Mutating a minibinder against a Priestia DUF1694 protein

The target is a DUF1694 domain-containing protein from Priestia, possibly just one domain of it. Its site is a beta strand open to backbone pairing, with a hydrophobic patch on one side and an arginine-bearing helix on the other.

Target sequence: MSDQLEEYLERGMYGAKETKRDERRYFLTALRENIELALKKGQVMKKDAAKIKPLLKKVKDGHLFLNGSLSYSYLSPYIQAANQHKVPFTIVQNLEADTDIGLVLTGSEGSLERDIFLD

Starting minibinder, 63 residues: MDKIYMFTITVPPEGEDFYRVTVKVFDDEDGEAIDELVFIIPPGINLQFIIEFFKEKIKKKLQ

At the start, Y5, F7 and I9 on the binder's first strand pair with target Q93, I91 and F89. The binder's helix lies against target Y72, I79 and F89, and its loop residue D28 forms salt bridges with target R21 and R25. All structures and binding outcomes here are computed, and none has been measured. Each candidate mutates the current lead, initially this design.

My guess from the prediction is that F7K+I9E greatly weakens binding. These strand residues rest on target I91 and F89, and with charges in their place the binder finds no reliable pose. Burying charge against hydrophobic side chains is the likely cost. The starting design stays.

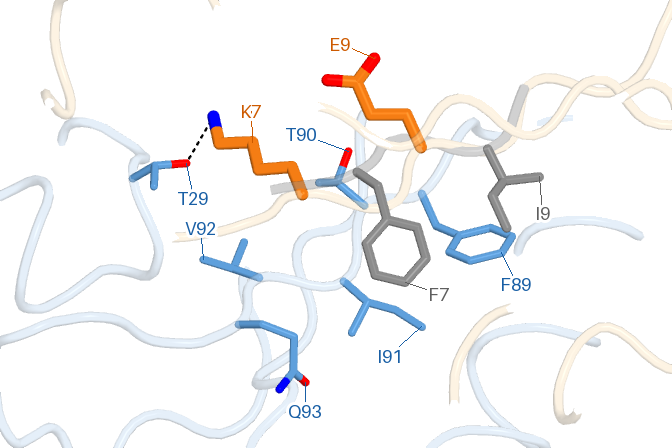
F7K+I9E near target F89, I91 and Q93, with old side chains gray, new ones orange and target residues blue. Throughout, dashed lines are the polar contacts of just the one model drawn; the description keeps to bonds found in a majority of the models.

If you make F7N+I9D+D28A, predicted binding falls steeply, and the candidate is dropped. Again no dependable pose emerges. The same hydrophobic pair turns polar, and alanine removes the charge that engaged target R21 and R25, so both regions may suffer.

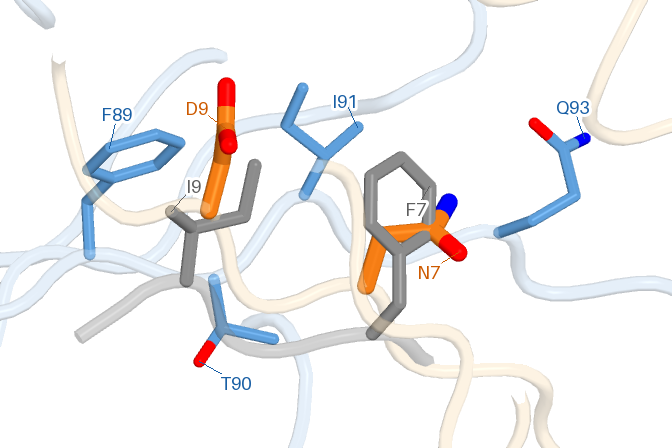
F7N+I9D beside target F89, T90, I91 and Q93.

According to the structural model, V11I+L47N increases binding. Binder V11 touched target N83, whereas I11 lies against F89 and takes over the backbone pairing that I9 had with it. The strand appears to slide two residues along the target, which keeps its side chains facing the same way. On the binder's helix, N47 still touches F89. Either mutation could favor this arrangement, and both enter the current lead.

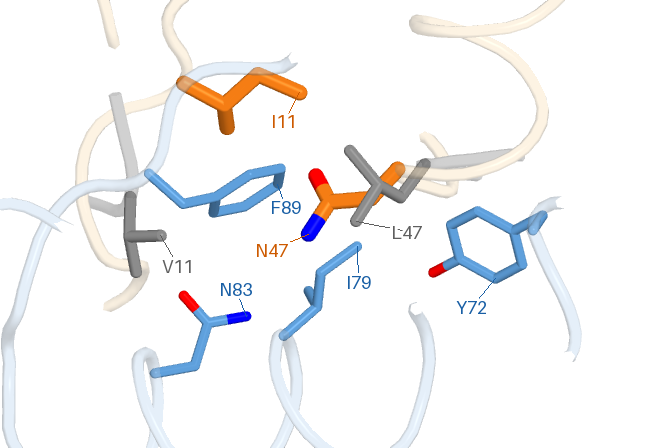
V11I+L47N near target I79, N83 and F89, with the old binder laid onto the new pose.

For Q48Y+I51L+K55Y, the prediction reads as a much worse binder. In the current lead's helix, Q48 touches target Y72, I51 nestles among Y72, F89 and I91, and K55 hydrogen-bonds to the G68 backbone. The candidate cannot be placed reliably, perhaps because two added rings and a differently branched side chain spoil the fit. It is discarded.

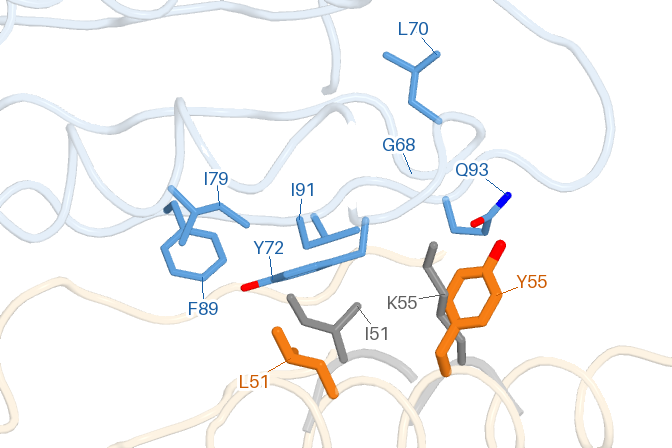
I51L+K55Y near target G68, Y72 and F89, with the variant laid onto the earlier pose.

The Y5S+D28E+Q48E candidate's predicted affinity rises above the current lead's. Binder S5 gives up tyrosine's contact with target R25 but pairs its backbone with E96 as well as L95, plausibly securing that end of the strand. Binder E28 trades the R25 salt bridge for a backbone hydrogen bond and sits near the like charge of target E96, while E48 stays on target Y72. All three carry forward.

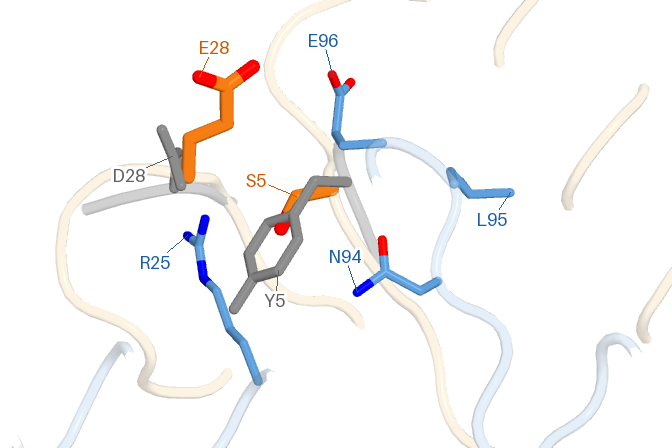
Y5S+D28E beside target R25, L95 and E96.

I expect from the model that S5I+T10S+E48D weakens binding severely, so it is set aside. Binder S5 paired with target L95 and E96, T10 hydrogen-bonded to T90, and E48 touched Y72. Without a trustworthy new pose, I cannot say which change does the damage.

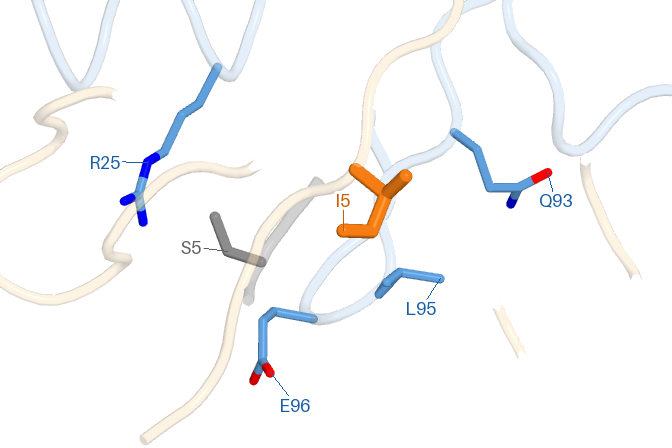
S5I near target R25, L95 and E96, with the variant laid onto the earlier pose.

If you make G31D, predicted binding goes up. The binder's loop glycine only grazed target R21 and R24, whereas aspartate lies against both and forms a salt bridge with R24. Nearby, binder D30 replaces E28 in a backbone hydrogen bond to target R25. An acid seems to suit this basic helix, and it joins the current lead.

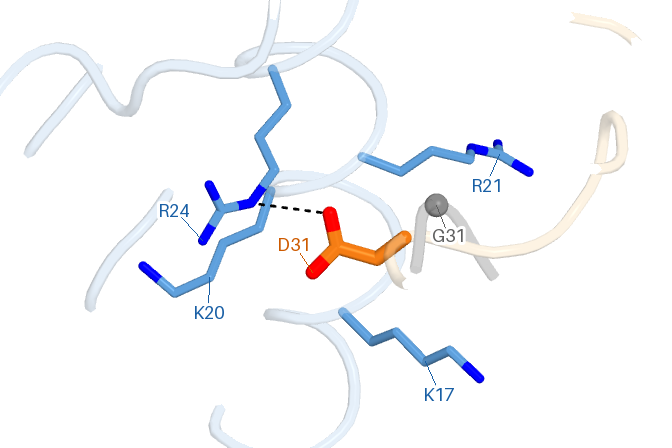
G31D beside target K17, K20, R21 and R24.

In the structural model, D2P+P12A increases binding. Binder position 2 makes no lasting contact either way, but A12 settles onto target P88, which proline hardly reached. Binder Y19 and N47 gain contacts with target N83, though some contacts with R25 and V87 go. Removing a strand proline may let the backbone seat better. Both mutations are kept.

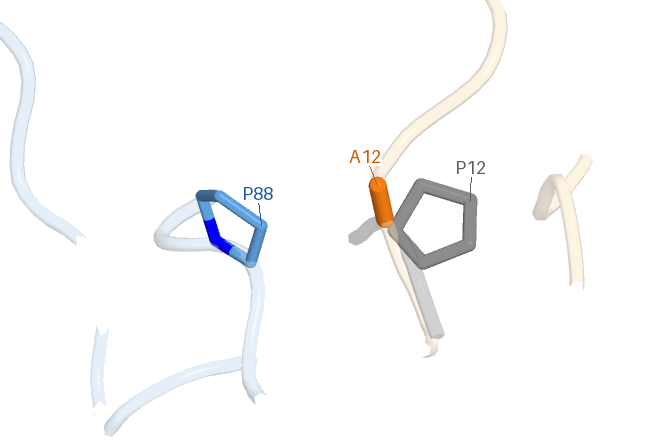
P12A beside target P88.

K59L comes out as a probably neutral change in predicted binding. The binder's helix lysine leaned on target Q93, and leucine merely brushes L95, so that contact seems dispensable. The current lead keeps K59.

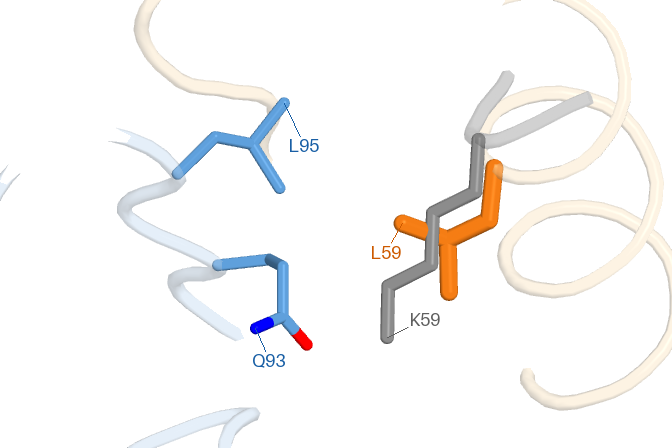
K59L near target Q93 and L95.

The computed affinity of K55R+L62I stays about level with the current lead's. Binder R55 keeps the hydrogen bond to target G68 and adds bonds to the L70 backbone and Q93, while I62 touches target L95 as leucine did. The new bonds may only repay the cost of displacing water. Neither mutation is adopted.

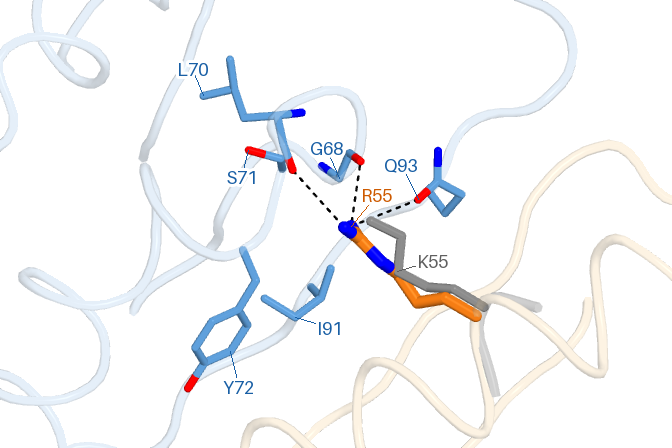
K55R beside target G68, L70 and Q93.

My reading of the prediction is that D31L+I51M greatly weakens binding. Binder D31 by now only grazes target K17, and leucine reaches R24 and R25. Binder M51 keeps isoleucine's partners and adds target I79, but Y19 and N47 lose their hold on target N83. The longer side chain may displace the helix, or the loop may miss its negative charge. The candidate is dropped.

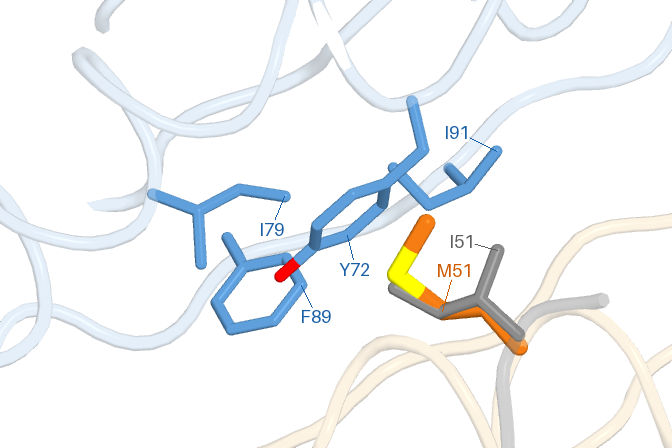
I51M among target Y72, I79, F89 and I91.

Make I4A+M6Q+A12L, and predicted binding goes down. Binder position 4 stays peripheral. Q6 keeps target V92 and hydrogen-bonds to N94 but loses methionine's contact with target T29, while the bulkier L12 scarcely reaches P88. Binder I11 also loses its backbone pairing with F89, suggesting a poorly seated strand. The current lead stands.

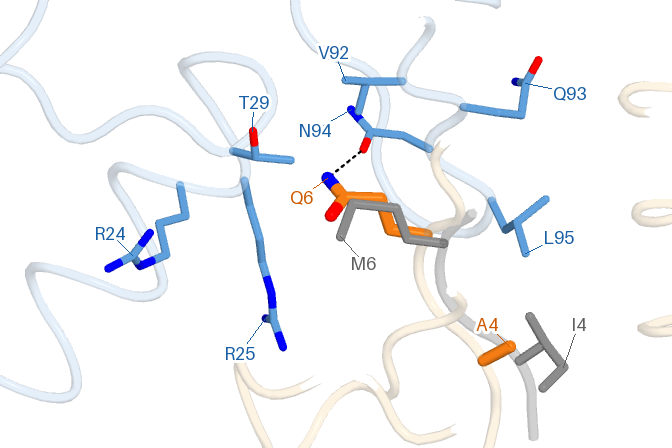
I4A+M6Q near target T29, V92, N94 and L95.

According to the model, A12V+D30E+D31S decreases binding. Binder V12 still touches target P88. D30 formed salt bridges with target R21 and R25, whereas E30 keeps only the latter and hydrogen-bonds to N94. Binder S31 is marginal, and Y19 leaves target N83. A poorer charge match with the basic helix could contribute, and none of the three is kept.

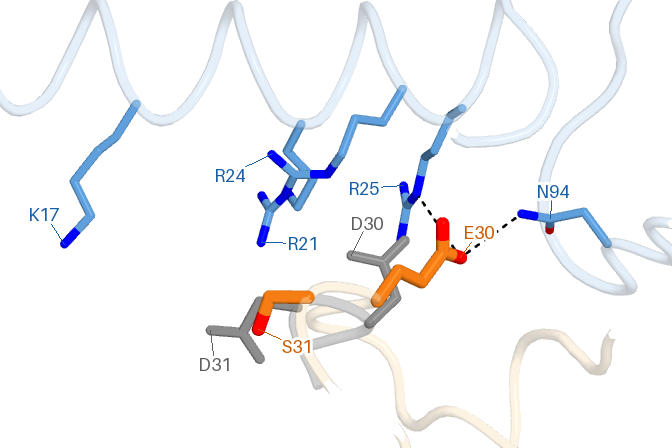
D30E+D31S near target R21, R24, R25 and N94.

For D30L+E48Y, the predicted verdict is little change in binding. Binder L30 replaces salt bridges with packing along target R21, R24 and R25, whose aliphatic stems may offer compensation. Binder Y48 rests on target Y72 as glutamate did, so tyrosine can evidently fit here. The current lead is unchanged.

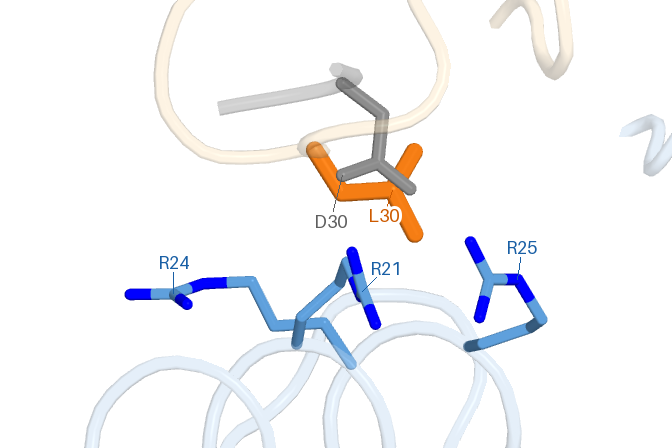
D30L beside target R21, R24 and R25.

The P43K+G44T+F53Y candidate's modelled affinity climbs above the current lead's. None of these binder positions, two in a loop and one in the helix, holds a target contact before or after. Binder N47 gains target I79 while Y19 loses N83, but the contacts do not really explain the gain. All three carry forward.

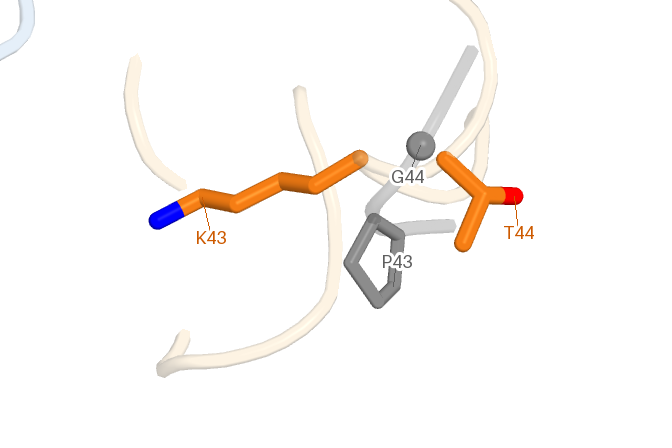
P43K+G44T, with no target residue close enough to draw.

My expectation from the model is that E28D+I51P sharply weakens binding. Binder P51 still touches target F89 and I91 but loses Y72, and N47 loses I79. Binder D28 moves its backbone hydrogen bond from target R25 to R21 and remains near E96. I suspect the proline, which lacks the amide hydrogen a helix needs, though it is not tested alone. Both are rejected.

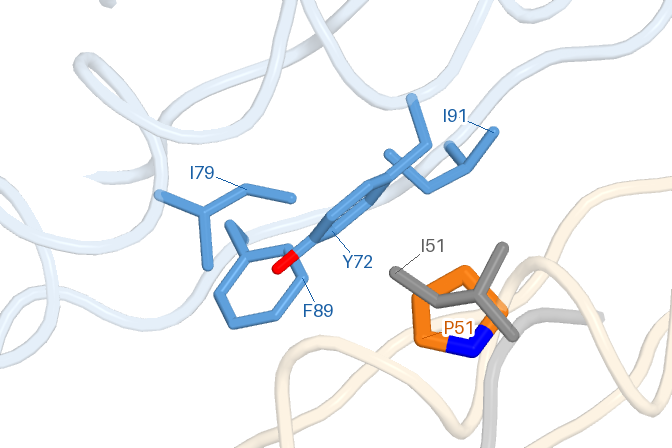
I51P among target Y72, I79, F89 and I91.

If you make M1G+N46S+K61Y, predicted binding stays put. That fits binder positions with no persistent target contact, even though S5 picks up a hydrogen bond to target R25. The mutations are left out.

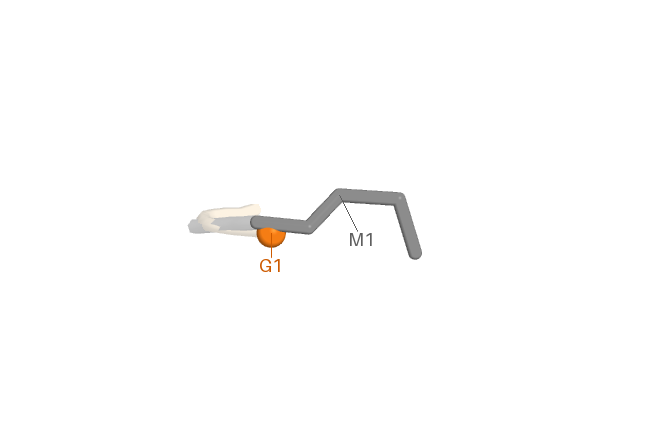
M1G, with no target residue close enough to draw.

In the structural model, E52D leaves binding essentially unaffected. The binder's helix glutamate only skimmed target Y72, so little seems lost when the shorter aspartate falls out of reach. The current lead keeps E52.

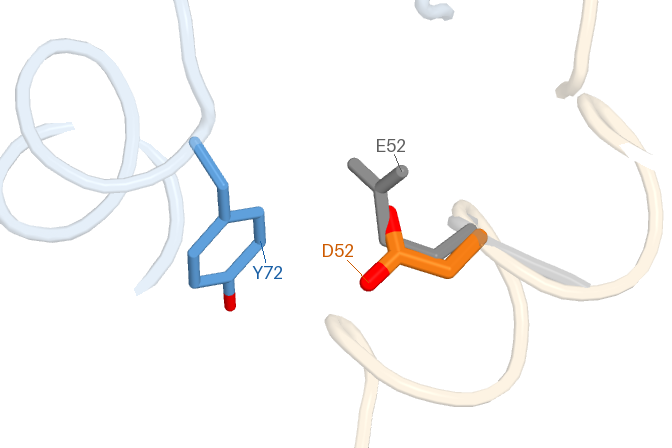
E52D near target Y72.

The best design is therefore the one completed by P43K+G44T+F53Y, which also carries V11I+L47N, Y5S+D28E+Q48E, G31D and D2P+P12A. It is predicted to bind far better than the start, with a confidently modelled interface.

Final sequence: MPKISMFTITIAPEGEDFYRVTVKVFDEEDDEAIDELVFIIPKTINNEFIIEYFKEKIKKKLQ

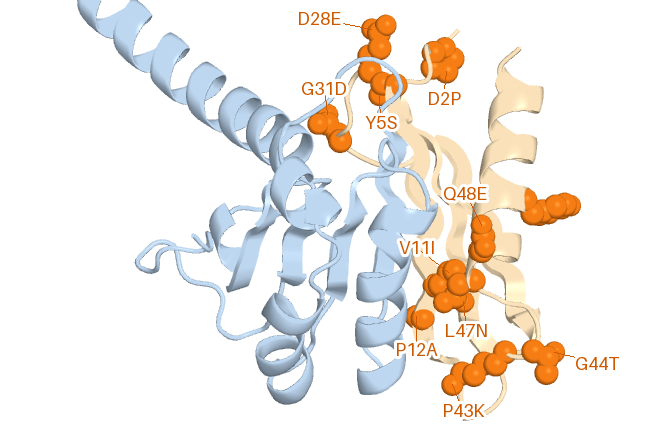
The final complex, with the target pale blue, the binder pale orange and side chains that differ from the start as orange spheres.

The predictions favor a binder that pairs along the target's strand, with binder S5, F7, I9 and I11 bonded through their backbones to target L95, Q93, I91 and F89. The preferred strand has hydrophobic side chains at 6, 7, 9 and 11, small ones at 5 and 12, and T10 hydrogen-bonding to target T90. On the binder's helix, I51 sits against target Y72, F89 and I91, polar N47 bonds to N83, and lysine or arginine at 55 reaches the G68 backbone. An acidic binder loop around 30 and 31 suits the target's arginines, although leucine at 30 is tolerated alongside E48Y.

The predictions argue against polar or charged residues at binder 7 and 9 together, tested only in the starting register, and against replacing I51, since every candidate that does so fares far worse. Those warnings all come from combined mutations. The favored changes preserve the strand pairing and the fit of the helix, and extra contacts alone do not assure a predicted gain.